Designing a minibinder against trafficking protein particle complex subunit 6B

The target was trafficking protein particle complex subunit 6B from Trebouxiophyceae, possibly a single domain of it. The site was a mostly helical surface bordered by loops. The binder had 77 residues.

Target sequence: MGKNRECAESCIDYLALALVHHYRTQGQGPSLQAALDAVGERTGRQLAERYARDRPPLLDQLEAVKFVCKEFWGEVFRKAVDNLRTNHRGTFVLRDTQFRWLVRLAQNQMPAQVGQPLPAPLSKADLAADFLVLPCALVRGALAQLGWDVAVTADATSLPQVDFTLVIRQQPQR

Starting binder: SYADLPEEEKKEAIKEMRKEMKGKVSEEETDIFIDLMFAKISLEEFAEKLYEVQKDHGLMGDAGANLIEEVRAENAQ

Predicted starting complex, target first:
């Protein structure tokens, strides 16, 4: 009998890899961006609903973003966001200095991708961008569940560090 | 696609995937991931198989399990 231990905690990492590979190699159907945006947004909504269930209502955007940085990040990525910055006008930058889905890419266990000796993407930047679709969608979904309409982008020029920029649109949504 | 590789390259790729995943996910999960990567199963089959493994191990409710549930729901549409 296998042990119910750290294996399940790593499963989301390899699931993200498998989904990226699948949609990059799929000849028909939705693009990688469209598919992972849809799945990620819905997953983010469900996880945020679950993780926020036993908390007092999150009444403002800073509290919602802090929840994403700590509780949400902890459940999904098993760490907290390392740094949160804000312009106090609805823009937040979440920095994760060792983003777990990009750590293996940064450790140069490529020139081929993990588990993908062929065909490789054109560059590490192209591959990183594909891996960042899902986490951006997860964050957007989580904040949408909490009542906030947010645009999320990611910058991974300093692998495995990722900066997620969140721009909350001016009116809260429920 | 991995499925299009010559057989010798397929064996090498599988060997490297198993080496990378050892100790991080179960061997059963590793087999399921490899089958998807080599197009031996569909995304729908992959999601169903992975869901059953996580359910059997009592891991439903975590982030990975929720992602699998949404992949299954998307495939059903």
């Amino acid at each position: 009998m296998g042990k119910n231990r750290e294996c399940a905690e790593s499963c989301i990492d390899y699931l993200a890899l498998a989904l990226v590979h699948h949609y990059r190699t799929q000849g028909q159907g939705p693009s990688l961006q469209a598919a992972l945006d849809a799945v990620g947004e819905r997953t983010g909504r469900q996880l945020a609903e679950r993780y926020a269930r036993d908390r007092p209502p999150l009444l403002d955007q800073l509290e919602a973003v802090k929840f994403v940085c700590k509780e949400f990040w902890g459940e999904v990525f098993r760490k907290a966001v390392d740094n949160l910055r804000t312009n106090h006008r609805g823009t937040f930058v979440l920095r994760d200095t060792q983003f777990r889905w990009l750590v293996r890419l940064a450790q140069n266990q490529m020139p081929a991708q993990v588990g993908q000796p062929l065909p490789a993407p054109l560059s590490k930047a192209d591959l990183a961008a594909d891996f960042l679709v899902l986490p951006c969608a997860l964050v957007r979904g989580a904040l949408a569940q909490l009542g906030w309409d947010v645009a999320v982008t990611a910058d991974a020029t300093s692998l495995p560090q990722v900066d997620f920029t969140l721009v909350i649109r001016q009116q809260p949504q429920r | 696609s991995y499925a299009d590789l010559p057989e010798e390259e397929k064996k090498e790729a599988i060997k490297e995937m198993r080496k990378e995943m050892k100790g991080k996910v179960s061997e059963e999960e590793t087999d399921i991931f490899i089958d998807l990567m080599f197009a031996k199963i569909s995304l729908e089959e992959f999601a169903e198989k992975l869901y059953e493994v996580q359910k059997d191990h009592g891991l439903m409710g975590d982030a990975g399990a929720n992602l699998i549930e949404e992949v299954r729901a998307e495939n059903a549409q």

All structures and binding effects here came from computational prediction, not laboratory tests. Each variant carried several swaps and was compared with the reference, the best design up to that point. Swaps were kept only where stated.

The first variant, M17G with F33E, was predicted to bind far less strongly than the starting design and could not be placed reliably. Binder Phe33 had rested on target Cys11, Tyr14, Leu15 and Ala18, a largely nonpolar patch ill suited to a carboxylate. Met17 had no stable contact, but glycine may have weakened its helix.

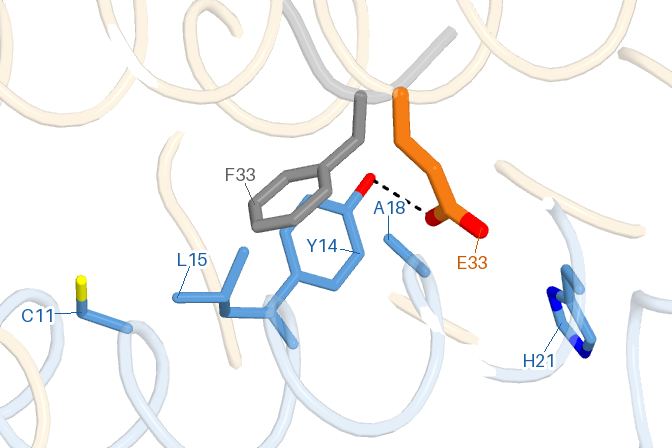
F33E beside target Cys11, Tyr14, Leu15 and Ala18, with the old side chain gray, the new one orange and target residues blue. Throughout, dashed lines are the polar contacts of just the one model drawn; a bond that most other predictions lack is treated as absent in the text.

Modeled next were Y2L, K24M and L59F, which appeared to impair binding severely, leaving no dependable binding position. Binder Tyr2 had touched target His21 and Gln116, Lys24 had lain against Tyr14 with a backbone hydrogen bond to Ser10, and Leu59 had grazed Ala8. These contacts did not identify a cause.

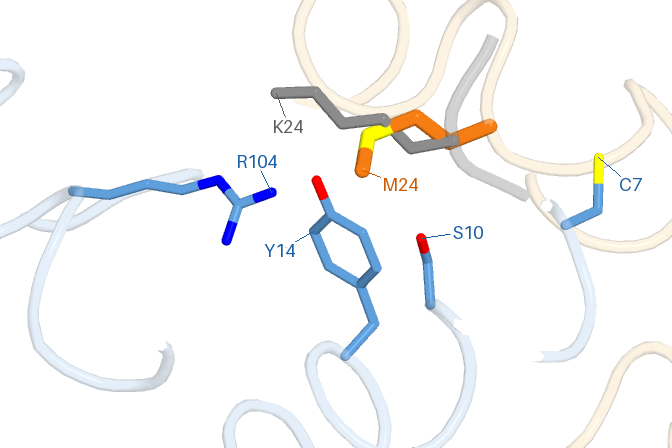
K24M, overlaid on the earlier pose, near target Ser10, Tyr14 and Arg104.

For L5F, L43Q and L67I, the predicted effect was strongly unfavorable, and the binder's placement was uncertain. Binder Leu67, in the fourth helix, had nestled among target Ile12, Leu15, Leu19, Thr43 and Leu134, where a differently branched side chain might fit poorly. Glutamine also made position 43 polar where leucine had covered target His22 and Tyr23. Leu5 had made no lasting contact.

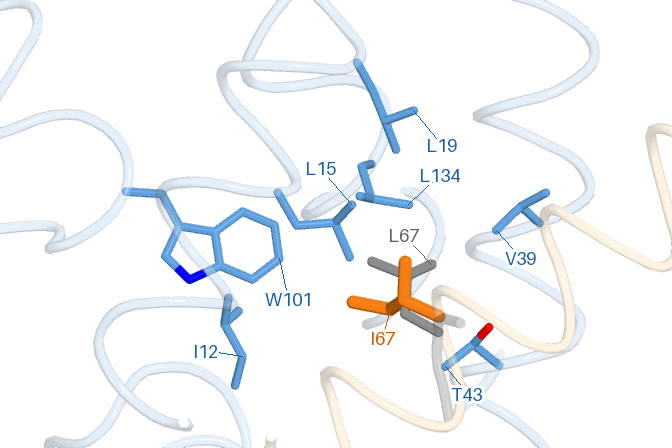
L67I among target Ile12, Leu15, Leu19, Thr43 and Leu134.

The computed call on F33V, H57E and L67V was much worse, again without a trustworthy pose. Binder His57 had only brushed target Asn4. The valines shrank two well-packed side chains, probably leaving hydrophobic surface around target Leu15 uncovered.

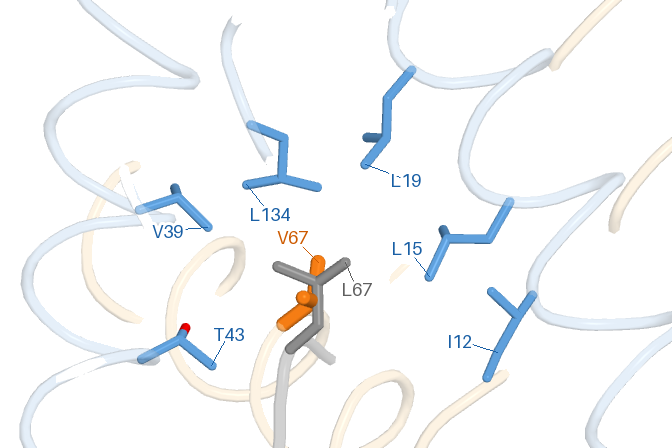
L67V near target Ile12, Leu15, Leu19 and Leu134.

The model suggested that E20Q, A63I and E70Q enhanced recognition of the target, and this variant became the reference. The binder shifted position. Its residue 20 gave up a hydrogen bond to target Tyr14 and a salt bridge to Arg104 to lie against Val114. Ile63 made only light contacts, whereas alanine had sat on target Leu47 and Val76. Gln70 met target Val39 and replaced a salt bridge to Arg42 with a hydrogen bond. Neutral amides may have suited the new pose, but no swap could be credited alone.

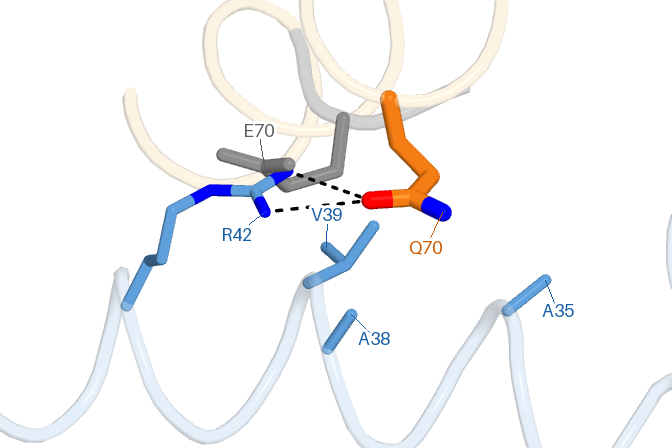
E70Q near target Val39 and Arg42, with the old binder overlaid on the new pose.

Modeling suggested that with Q20E, F38Y and N66S the binder lost much of its affinity. Binder Glu20 regained target Tyr14 and Arg104 as the pose moved, so restoring that salt bridge was not enough. Ser66 kept asparagine's hydrogen bond to target Gln46 but lost those to Arg42 and Thr43. Position 38 stayed clear of the target.

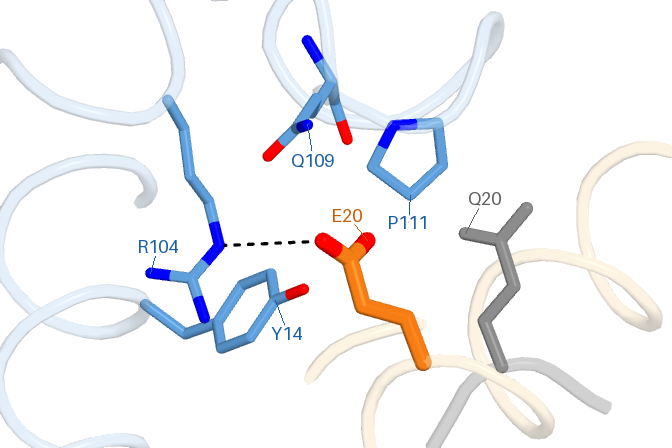
Q20E near target Tyr14 and Arg104, with the old binder overlaid on the new pose.

The variant with E29F, H57D and D62Y was predicted to bind more strongly and took over as the reference. In the binder's second helix, Phe29 covered target Cys11, Tyr14 and Leu15, where glutamate had hardly reached Cys11. Tyr62 exchanged a salt bridge to target Arg50 for packing along Gln46, Leu47 and Arg50, while Asp57 eased away from Ala8. The surface buried by the new rings was a plausible source of the gain.

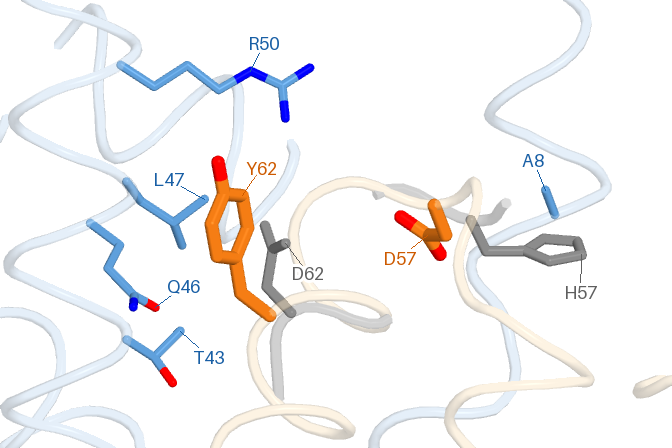
D62Y and H57D with target Ala8, Gln46, Leu47 and Arg50.

When Q54S and I63K were modeled, they appeared to impair binding. Binder Ser54 lost a faint contact with target Cys11. Lys63, replacing a loosely fitting isoleucine, formed a salt bridge to target Glu9 and hydrogen bonds to the backbone of Glu75 and Val76. However, the pose shifted and binder Phe29 left target Leu15. Holding a charge beside target Ile12 and Leu47 may also have been costly.

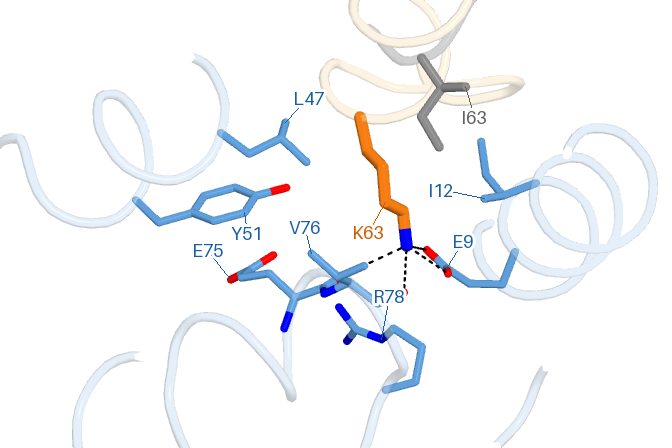
I63K near target Glu9, Ile12, Glu75 and Val76, with the old binder overlaid on the new pose.

For Q20V, F33W and L36W, the predicted effect was unfavorable. Binder Val20 added target Val114 to its contact with Pro111. Trp33 left target Ala18 for Leu17 and Pro111 and hydrogen-bonded to the Tyr14 backbone, while Trp36 extended beyond Ala18 to His21 and His22. The bulkier rings may have unsettled the neighboring fit, since binder Tyr2 came off target His21.

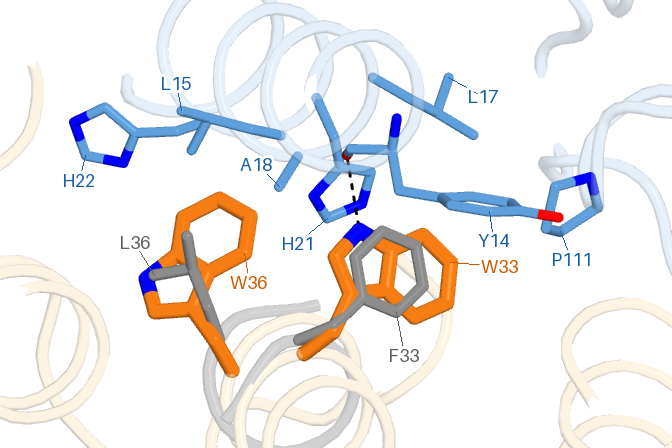
F33W and L36W against target Tyr14, Leu17, Ala18, His21 and His22.

The computed call on Y2V, F29Y and M37L was worse. Binder Val2 scarcely reached target His21 and lost Pro117, and Leu37 kept His21 but lost Leu17 and Ala18. Tyr29 hydrogen-bonded to the backbone of target Cys11 and Leu15 but no longer packed against Leu15. The new polar bonds apparently did not repay the lost packing.

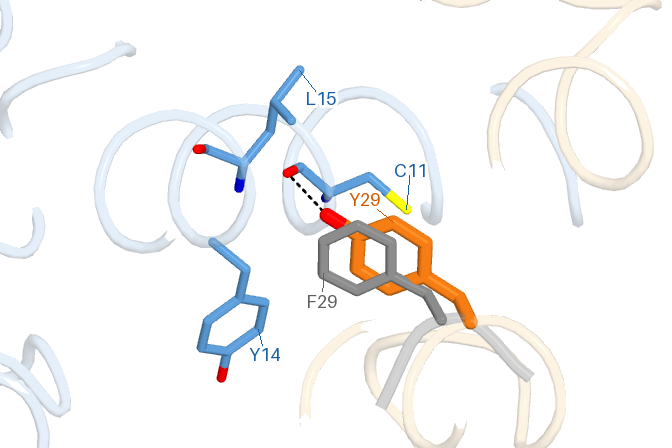
F29Y beside target Cys11, Tyr14 and Leu15.

The model suggested that F33K, L43E and L67D greatly hindered recognition, and it found no reliable pose. The replaced binder residues had contacted target Tyr14 and Ala18, His22 and Tyr23, and Leu19, respectively. Burying charges there would mean stripping away their water, a likely reason for the loss.

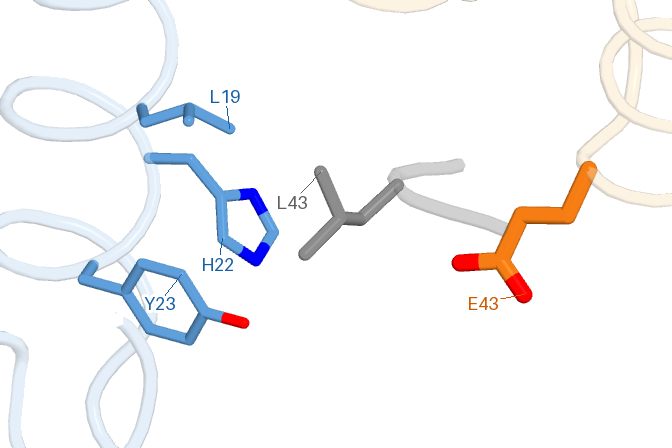
L43E, overlaid on the earlier pose, near target Leu19, His22 and Tyr23.

With Q20E, F29M and E74L, modeling indicated a large loss of affinity. The pose moved, and binder Glu20 left target Pro111 and only skimmed Tyr14. Met29 barely reached the patch that phenylalanine had covered, suggesting that a flexible chain was a poor substitute for the ring. Leu74 traded a hydrogen bond to target Tyr23 and contact with Pro30 for Ala35.

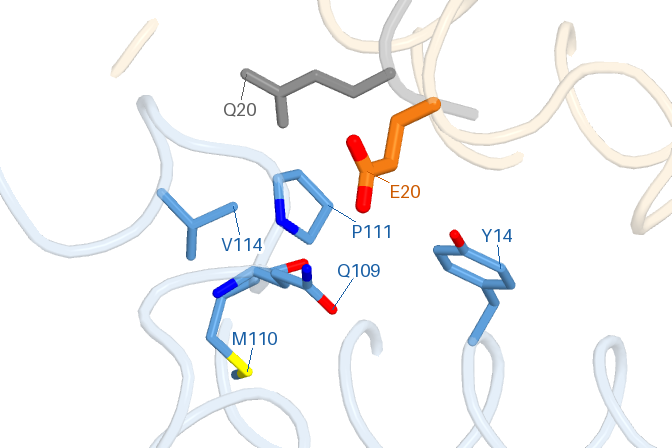
Q20E near target Tyr14, Pro111 and Val114.

The variant with S1A, E16D and L59A was predicted to bind less strongly. Binder Ala1 stayed on target Thr25 and gained a backbone hydrogen bond to Gln116, while Asp16 lost a marginal contact with Val114. Binder Leu59 had packed against target Val76 and Leu138, which alanine did not reach, probably leaving a hydrophobic gap.

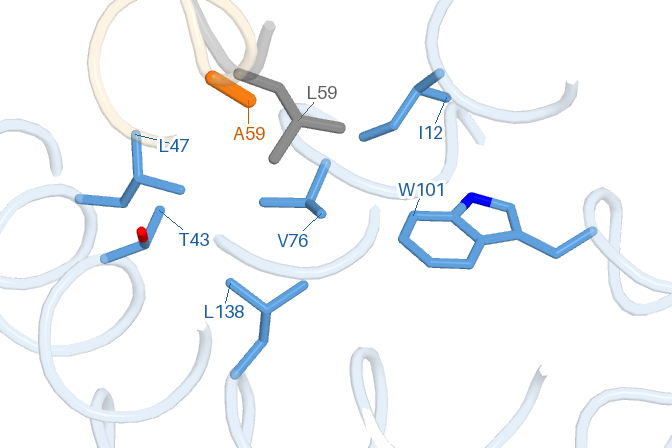
L59A near target Val76, Trp101 and Leu138.

In the model, Q20Y, V71H and E74L appeared to impair binding severely. Binder Tyr20 spread from target Pro111 onto Tyr14, Arg104, Gln109 and Met110. His71 hydrogen-bonded to target Tyr23, which valine had only grazed, while Leu74 lost its own bond to that residue. The pose shifted, and binder Phe29 and Phe33 lost target Leu15 and Ala18, respectively. Gains at the edge may have come at the center's expense.

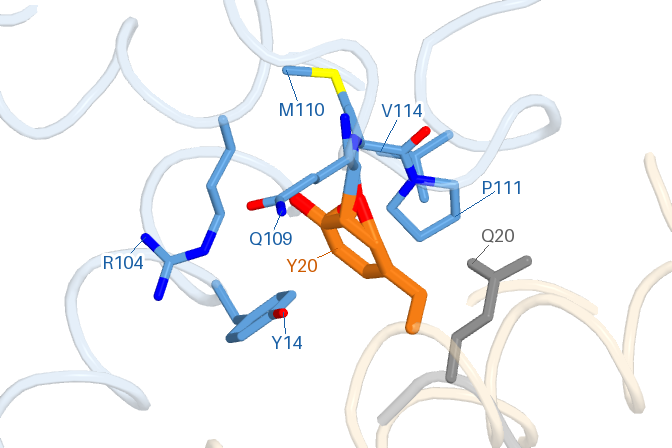
Q20Y among target Tyr14, Arg104, Met110 and Pro111.

For G58E and E74D, the predicted effect was favorable, and this variant became the reference. Early in the binder's fourth helix, glycine had hardly touched the target. Glu58 lay along target Leu47, formed a salt bridge with Arg50 and hydrogen-bonded to Tyr51, which probably outweighed its nearness to the like-charged Glu75. Asp74 kept target Pro30 but lost the bond to Tyr23. Binder Asp57 also gained a salt bridge to target Arg78.

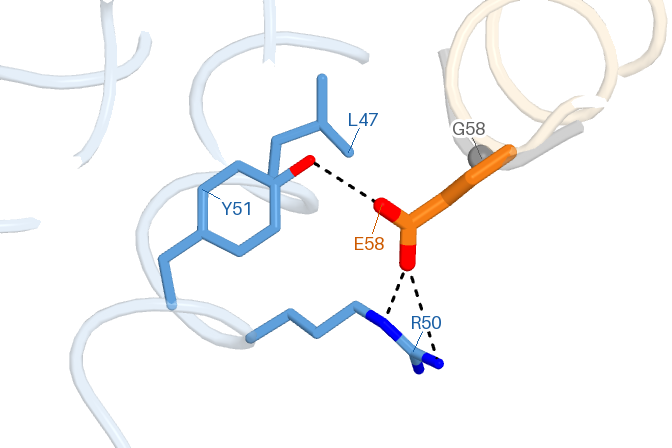
G58E beside target Leu47, Arg50 and Tyr51.

The computed call on Q20F, V25I and F29D was worse. Binder Phe20 moved from target Val114 onto Tyr14, Arg104, Met110 and Pro111, but Ile25 lost Cys11. Asp29 made no stable contact, and losing the ring over target Cys11, Tyr14 and Leu15 probably contributed to the decline.

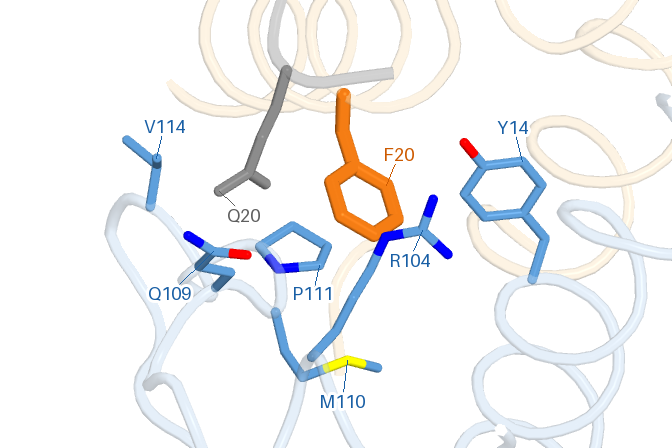
Q20F among target Tyr14, Arg104, Met110 and Pro111.

The best design overall carried E20Q, E29F, H57D, G58E, D62Y, A63I, E70Q and E74D. It was predicted to bind far better than the start, with a confidently modeled interface.

Final binder: SYADLPEEEKKEAIKEMRKQMKGKVSEEFTDIFIDLMFAKISLEEFAEKLYEVQKDDELMGYIGANLIEQVRADNAQ

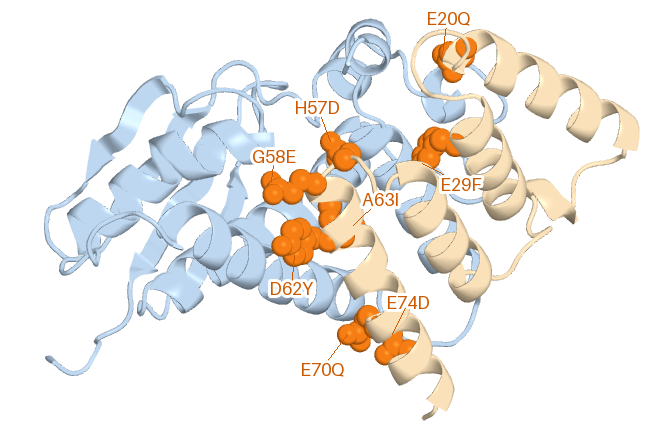
The final complex, with the target pale blue, the binder pale orange and side chains that differ from the start as orange spheres.

Because swaps came in groups, preferences at single positions remained inferences. The predictions favored hydrophobic cover for the target helix running from Cys11 to Tyr23: binder Phe29 and Phe33 around target Tyr14, supported by Leu36, Met37 and Leu43 toward His21 and His22. Binder Tyr2 added contacts at the edge, Leu59 sat on target Val76 and Trp101, and Tyr62 lay along Gln46 and Leu47. Polar contacts were favored where the target offered partners, with binder Glu58 at Arg50 and Tyr51, Asp57 at Arg78, and Asn66 at Thr43 and Gln46.

The predictions favored glutamine at binder position 20 over acidic or hydrophobic alternatives, and an acid over leucine at 74. They argued against charges at 29, 33, 43, 63 and 67, and against shrinking Tyr2 or Leu59. Every variant that replaced Leu67 fared far worse, although it made no clear target contact in the final model. Extra hydrogen bonds or bulk generally brought no predicted benefit when existing packing was lost.